A methionine on a short helical stretch is the landmark of this site, with a leucine beside it, acidic residues around it and a tyrosine on a nearby loop. The target is a DUF3846 domain-containing protein from Aeromonas, and the binder is a 77-residue minibinder.

Target sequence: MVSNSNKYLKFTVQDGVLNQTVEAFTKGELLEQMQAAVEGRIEVARYLEAKGEPWAAVIVNEEGLMDGSVRWYVPRDSWLYQHWPEHMSYNKVPVAFGTVIIVGDNGRDFTGLSDEQLRVLCR

Starting binder: SRREEWRELLGPDATPEDVAESIRFVLEHADLTPAEREGLELGVEALESDDPAAYREAKERYLEARRERAREERLRR

Predicted structure:
């Protein structure tokens, strides 16, 4: 089924507080908006599957560490914690630098997140 | 000025000292390839030497190494 959603998830830290928001993008401009959201060139931290099929992707700024983006610890009780890539975990603790976003993935292109995906990812 | 050069390379709220601390944290705790480690070590050295040009080169080396790892991981999927 082709998603027609224009939504994605964004995690930011402002004044030491982690904020999770559902954001909208303009159709046809998802890559540009992803780069604007992470304030740089994107990197896929993790490709996610459901029932063996492409489902979603966790996106970060590839330059976050060396640009000095804010360091934050992924909350233990979050879905993101359970699926954080080991190569971005330090002493087994999930750590992010700057903004993290989650988008849909259909195996060819990044897409918006469906309502079902949002329900799962926001739990 | 040197301060402006660092502002172009680092975020508006980051100092070279803060960034060096974060990189040392990663060097100590992360599973890095030799190329990634070399890039980050050169980065810390550049920050400590107040040398923005060297930092830019270290960043390019680190990013190249990181992208190479990502390509290998994608091919294994």
């Amino acid at each position: 089924m082709v998603s027609n959603s224009n939504k994605y998830l964004k995690f930011t830290v402002q004044d030491g507080v982690l904020n999770q928001t559902v954001e909208a993008f303009t159709k046809g401009e998802l890559l540009e908006q992803m780069q604007a959201a992470v304030e740089g060139r994107i990197e896929v931290a993790r490709y996610l599957e459901a029932k063996g099929e492409p489902w979603a992707a966790v996106i970060v700024n590839e330059e976050g560490l060396m640009d000095g983006s804010v360091r934050w610890y992924v909350p233990r009780d979050s879905w993101l914690y359970q699926h954080w890539p080991e190569h971005m975990s330090y002493n087994k603790v999930p750590v992010a630098f700057g903004t993290v976003i989650i988008v849909g993935d259909n195996g060819r292109d990044f897409t918006g997140l469906s309502d079902e995906q949002l329900r799962v990812l926001c739990r | 000025s040197r301060r402006e050069e660092w502002r172009e390379l680092l975020g508006p709220d980051a100092t070279p000292e803060d960034v060096a601390e974060s990189i040392r944290f990663v060097l100590e705790h992360a599973d890095l390839t030799p190329a990634e480690r070399e890039g980050l070590e050169l980065g810390v050295e550049a920050l400590e030497s107040d040398d923005p040009a060297a930092y830019r080169e270290a960043k390019e080396r680190y990013l190249e190494a990181r992208r190479e790892r990502a390509r290998e991981e994608r091919l294994r999927r």

Every complex here is a model, and every outcome a prediction drawn from it, with nothing measured. All substitutions are in the binder, and each variant is compared with the baseline, the best design so far.

Q: What happens with valine 19 to tyrosine and alanine 58 to phenylalanine?

A: The variant is far inferior by the score. Both original side chains, on helices 2 and 4, only graze target Met66. No reliable complex emerges, perhaps because the rings need more room.

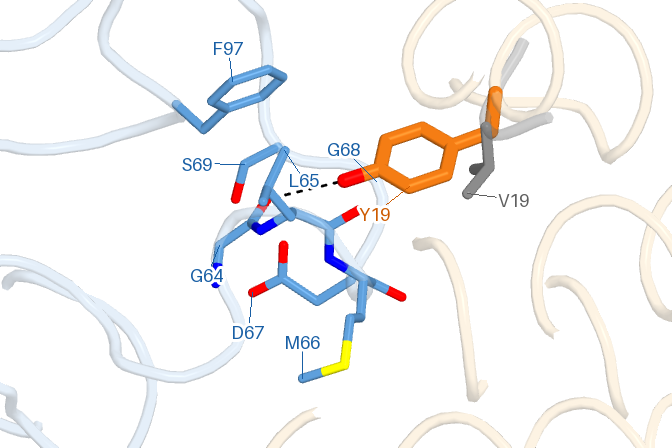
Valine 19 to tyrosine near target Leu65, Met66 and Gly68, with the old side chain gray, the new one orange and the target blue. Only one of the repeated predictions is pictured each time, with dashes for its possible hydrogen bonds; only those that persist from model to model count as bonds in the text.

Q: What about leucine 40 to valine, tyrosine 55 to leucine and glutamate 73 to histidine?

A: By the score, this is far inferior. Leu40, on helix 3, rests against target Leu65 and Met66, while Tyr55 covers Met66 and hydrogen-bonds to its backbone. Shortening both may uncover this hydrophobic patch, though the modeled placement is too uncertain to tell.

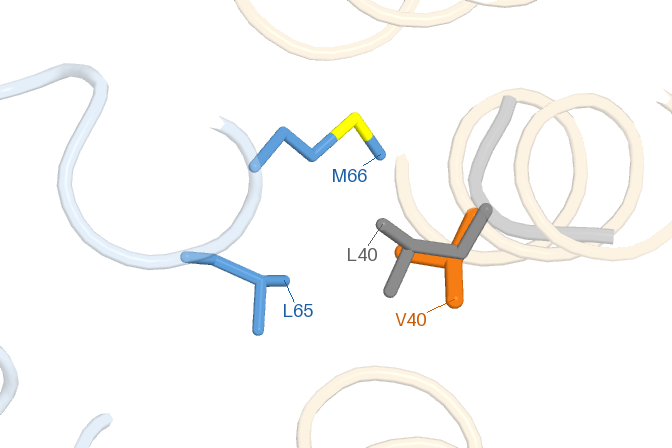
Leucine 40 to valine beside target Leu65 and Met66.

Q: How do phenylalanine 25 to tyrosine and alanine 30 to serine fare?

A: The score is about level, so the baseline stays. Tyr25 keeps the old ring's contacts with target Arg71, Tyr90 and Val95, suggesting room for a hydroxyl. Ser30 loses touch with Tyr90.

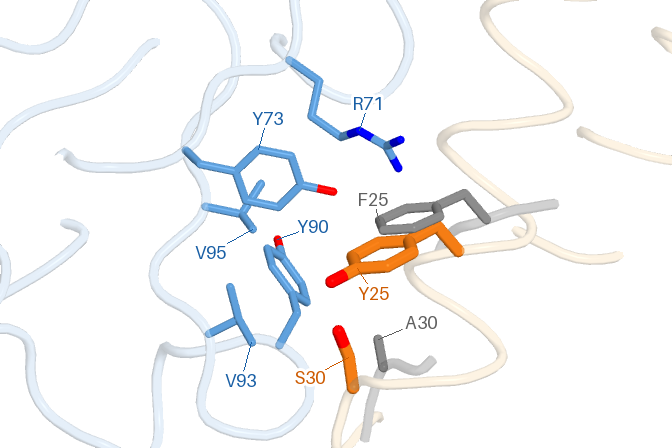
Phenylalanine 25 to tyrosine and alanine 30 to serine near target Arg71, Tyr90 and Val95.

Q: And leucine 10 to tyrosine, glycine 11 to proline and arginine 69 to isoleucine?

A: They are inferior by the score. Tyr10 settles against target Asp67, but Pro11, which has no amide hydrogen, loses glycine's backbone hydrogen bond to that residue. Ile69 gives up target His87.

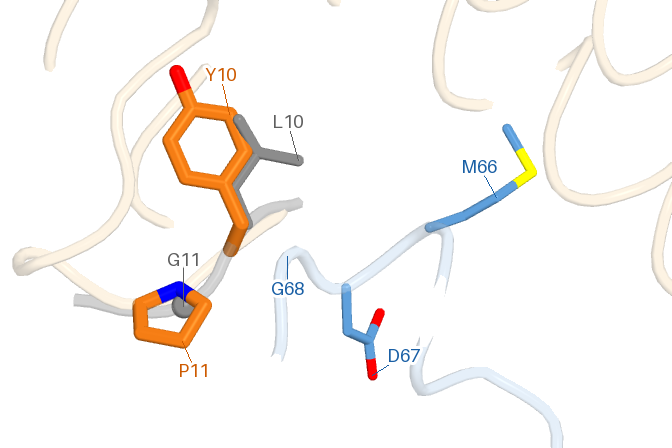
Leucine 10 to tyrosine and glycine 11 to proline near target Asp67 and Gly68.

Q: What comes of glycine 43 to isoleucine and arginine 66 to glutamate?

A: The result is far inferior by the score, with no dependable binding arrangement. Binder Arg66 forms a salt bridge with target Glu43, so reversing its charge probably brings repulsion. Isoleucine may also crowd target Met66, which the glycine just brushes.

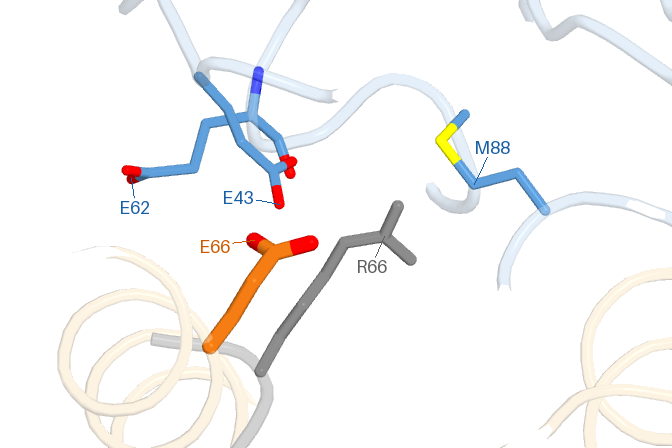
Arginine 66 to glutamate near target Glu43 and Glu62.

Q: How about leucine 63 to phenylalanine, arginine 69 to histidine and arginine 77 to lysine?

A: The score rates them inferior. Phe63 lies against target Glu62 and Glu63 as leucine does, but the replaced arginines' contacts with target His87 and Tyr47 vanish. So does the backbone bond from binder Gly11.

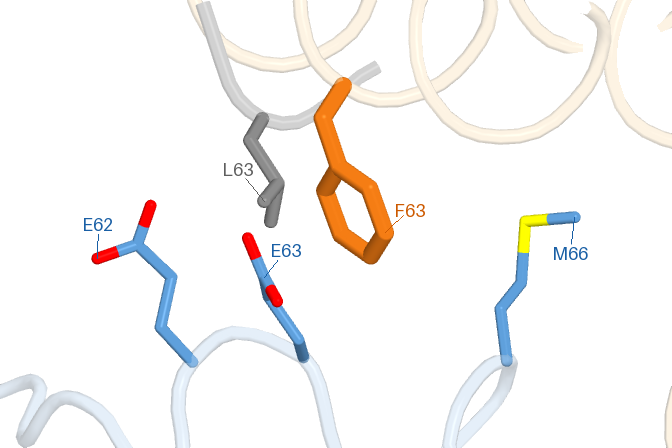
Leucine 63 to phenylalanine beside target Glu62 and Glu63.

Q: What follows from leucine 10 to glutamate, valine 19 to phenylalanine and lysine 59 to leucine?

A: This variant is far inferior by the score, and its position on the target is unresolved. Leucine cannot replace Lys59's salt bridges to target Glu63 and Asp67. An acid near Asp67 and another ring at 19 may add to the cost.

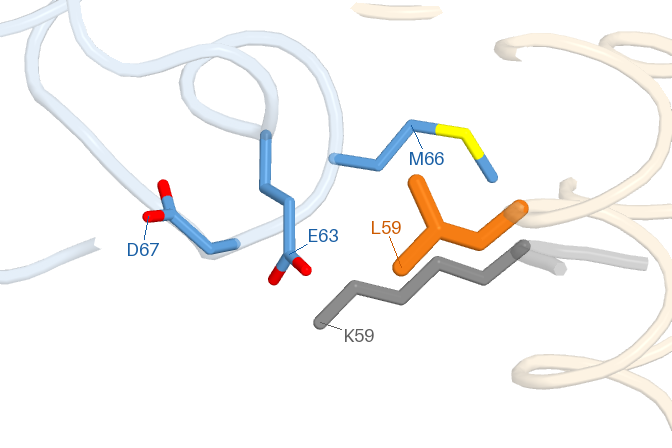
Lysine 59 to leucine near target Glu63, Met66 and Asp67.

Q: What about serine 22 to glutamate, alanine 30 to threonine and leucine 63 to arginine?

A: Together they are inferior by the score. Glu22 and Arg63 gain salt bridges to target Arg71 and Glu63, respectively. However, Thr30 only skims target Tyr90, binder His29 leaves that ring, and Val26 leaves target Phe97. These losses may outweigh the new charge pairs.

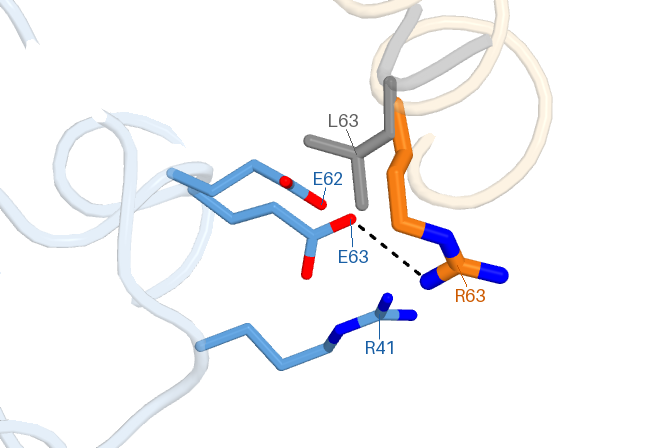
Leucine 63 to arginine near target Arg41, Glu62 and Glu63.

Q: How do alanine 30 to leucine and tyrosine 55 to tryptophan fare?

A: By the score, the pair is inferior. Leu30 trades target Tyr90 for Val95. Trp55 still covers target Met66 but lacks tyrosine's hydrogen bond, and the binder's Gly11 and Lys59 both lose their bonds to target Asp67.

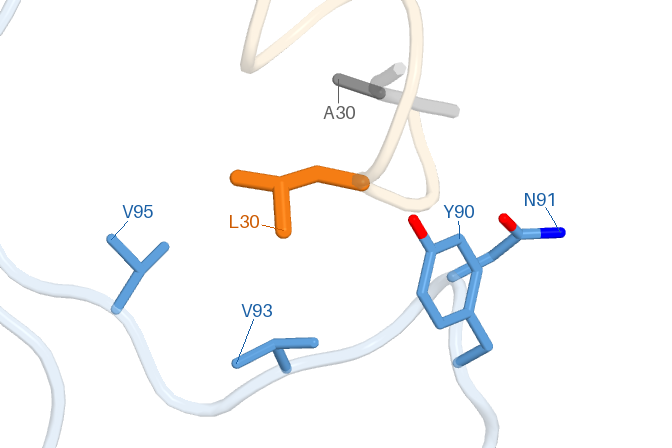
Alanine 30 to leucine near target Tyr90 and Val95.

Q: And phenylalanine 25 to glutamine with tyrosine 55 to isoleucine?

A: They prove far inferior by the score, yielding no trustworthy complex. Both remove rings from the interface, so less hydrophobic cover for target Tyr90 and Met66 is a plausible cause.

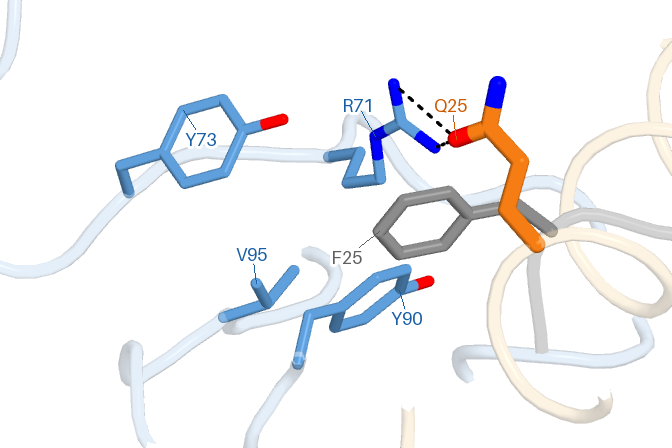
Phenylalanine 25 to glutamine near target Arg71, Tyr90 and Val95.

Q: What happens with lysine 59 to asparagine and arginine 67 to tyrosine?

A: The variant is far inferior by the score. Asn59 keeps target Met66 but loses both salt bridges, and Tyr67 offers target Glu62 a hydrogen bond in place of a charge pair. Although the like-charge approach to target Arg41 disappears, this acidic patch seems to need helix 4's positive charges.

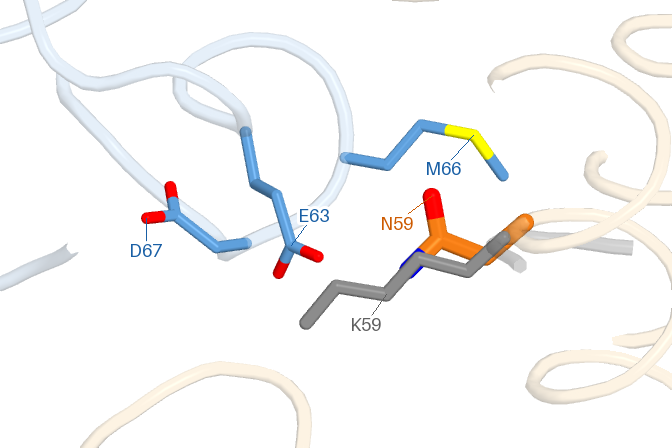
Lysine 59 to asparagine near target Glu63, Met66 and Asp67.

Q: What comes of phenylalanine 25 to valine and arginine 67 to lysine?

A: The score marks this as inferior. Short Val25 loses target Tyr90 and Val95 and hardly reaches Arg71. Lys67 keeps the charge but not the salt bridge to target Glu62.

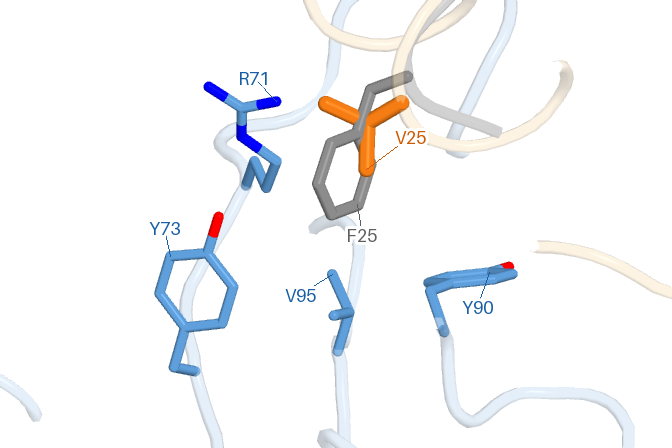
Phenylalanine 25 to valine near target Arg71, Tyr90 and Val95.

Q: How about glycine 11 to lysine, valine 26 to serine and arginine 66 to lysine?

A: This variant is superior by the score, and all three substitutions enter the baseline. In its loop, Lys11 keeps the backbone bond to target Asp67 and adds a salt bridge to Glu39. Ser26 gives up target Phe97 but hydrogen-bonds to Tyr90. Lys66 retains target Glu43 and also bonds to the Glu62 backbone. Any of these could contribute, offsetting the lost links from binder Lys59 to Asp67 and Arg77 to Tyr47.

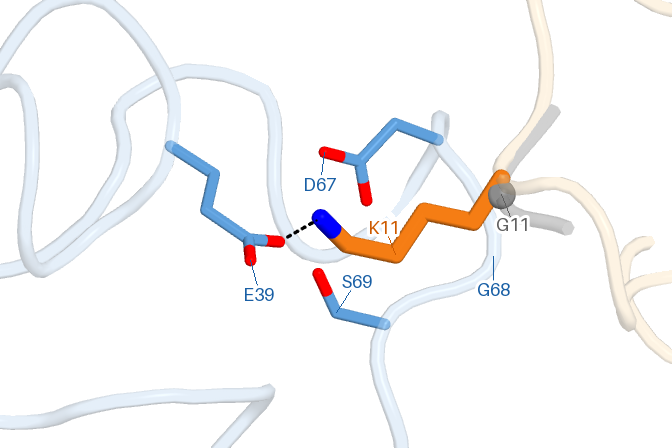
Glycine 11 to lysine near target Glu39, Asp67, Gly68 and Ser69.

Q: What about serine 22 to aspartate and glycine 43 to serine?

A: By the score they are superior, and both carry forward. Where serine barely made contact, Asp22 pairs with target Arg71 and nestles against Phe97. Ser43 only grazes target Met66, though it may steady helix 3. Glutamate at 22 made that salt bridge in an inferior variant, so either length or the accompanying substitutions may matter.

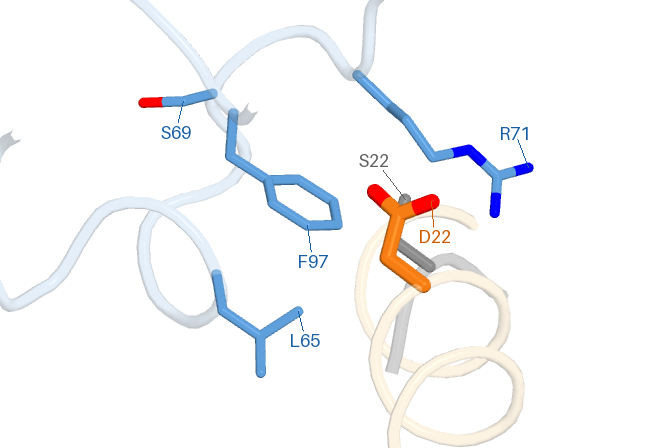
Serine 22 to aspartate near target Arg71 and Phe97.

Q: How do isoleucine 23 to glutamine and phenylalanine 25 to leucine fare?

A: The pair is superior by the score and joins the baseline. Gln23 keeps isoleucine's contacts with target Leu65 and Met66 and adds a hydrogen bond to the Leu65 backbone. Leu25 drops target Val95 but holds Arg71 and Tyr90, while binder Asp22 gains a hydrogen bond to Tyr90 involving backbone. Helix 2 may simply sit more snugly.

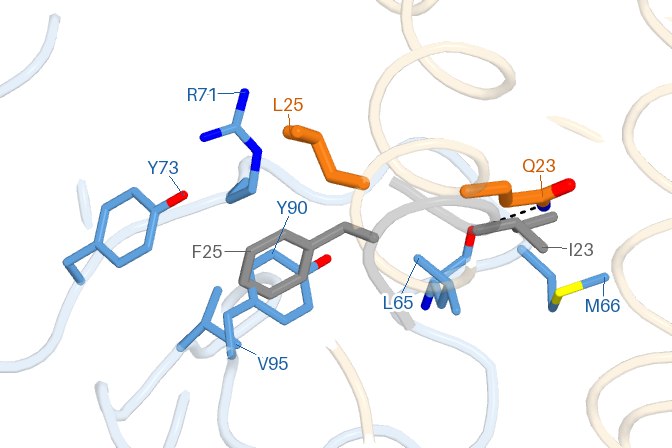
Phenylalanine 25 to leucine and isoleucine 23 to glutamine near target Leu65, Met66, Arg71 and Tyr90.

Q: And leucine 10 to asparagine with arginine 69 to glycine?

A: The result is inferior by the score. Asn10 stays against target Asp67 and adds a bond to the Met66 backbone. Gly69, however, loses target His87 and may loosen helix 4.

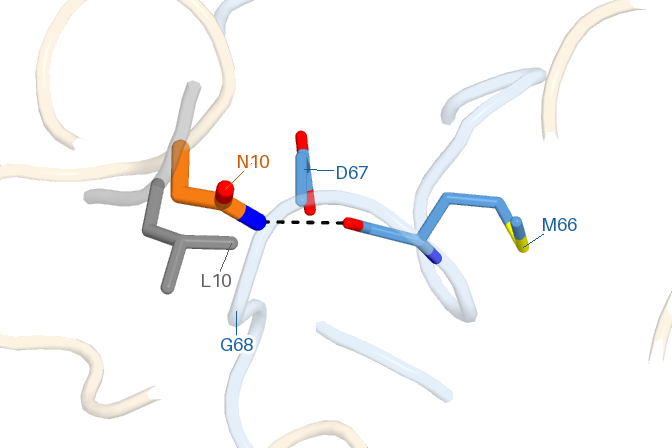
Leucine 10 to asparagine near target Met66 and Asp67.

Q: What follows from alanine 14 to lysine, lysine 59 to arginine and arginine 77 to histidine?

A: The score is essentially unchanged, and the baseline stands. Arg59 reproduces lysine's contacts with target Glu63 and Met66, and position 77 remains without a steady partner. Lys14 adds a hydrogen bond to the target's Gly68 backbone, with no evident net gain.

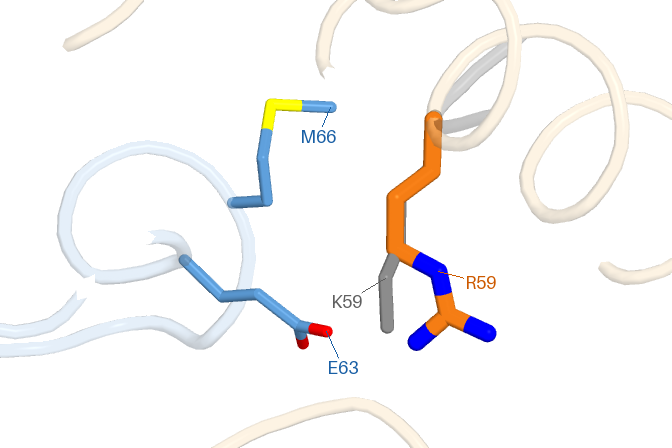
Lysine 59 to arginine beside target Glu63 and Met66.

Q: What happens with aspartate 22 to tryptophan and histidine 29 to glutamine?

A: By the score, this is inferior. Trp22 spreads across target Arg71, Tyr90, Val95 and Phe97 but forfeits the salt bridge and hydrogen bond. Gln29 loses histidine's hydrogen bonds to target Asn91. Broader contact apparently does not repay the lost polar links.

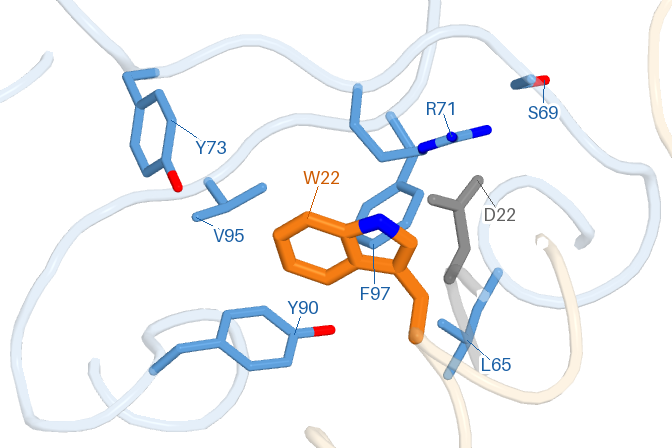
Aspartate 22 to tryptophan near target Arg71, Tyr90, Val95 and Phe97.

The best design overall carries Lys11, Asp22, Gln23, Leu25, Ser26, Ser43 and Lys66. It is far superior to the start by the score, and its interface is predicted with confidence.

Final binder: SRREEWRELLKPDATPEDVAEDQRLSLEHADLTPAEREGLELSVEALESDDPAAYREAKERYLEAKRERAREERLRR

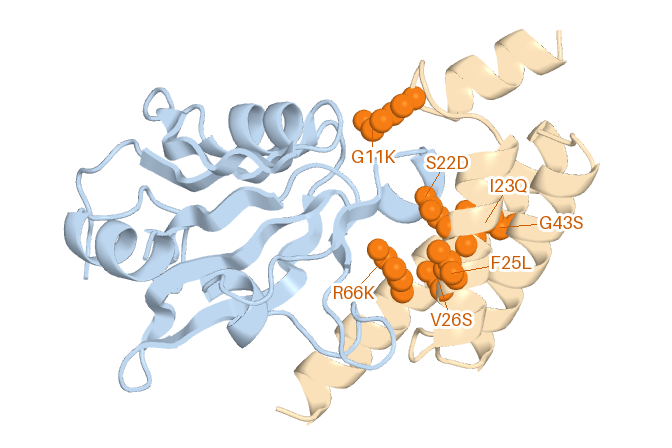
The final complex, with the target pale blue, the binder pale orange and side chains that differ from the start as orange spheres.

So what does this target want? Every substitution came with others, so single-position advice is inference. Around target Leu65 and Met66, the predictions favor hydrophobic cover from binder Leu40 and Tyr62, plus Tyr55 and Gln23, which also hydrogen-bond to the target's backbone.

For the acidic rim, they favor positive charge: binder Lys11 for target Glu39, Lys66 for Glu43, Arg67 for Glu62, and lysine or arginine at 59 for Glu63. Around target Arg71, Tyr90 and Asn91, they favor binder Asp22, leucine or an aromatic ring at 25, Ser26, His29 and a small residue at 30. Binder Arg69 is worth keeping against target His87.

They disfavor rings at binder position 19, proline at 11, replacing Tyr55, and removing or reversing the positive charges that helix 4 presents to the target's acids.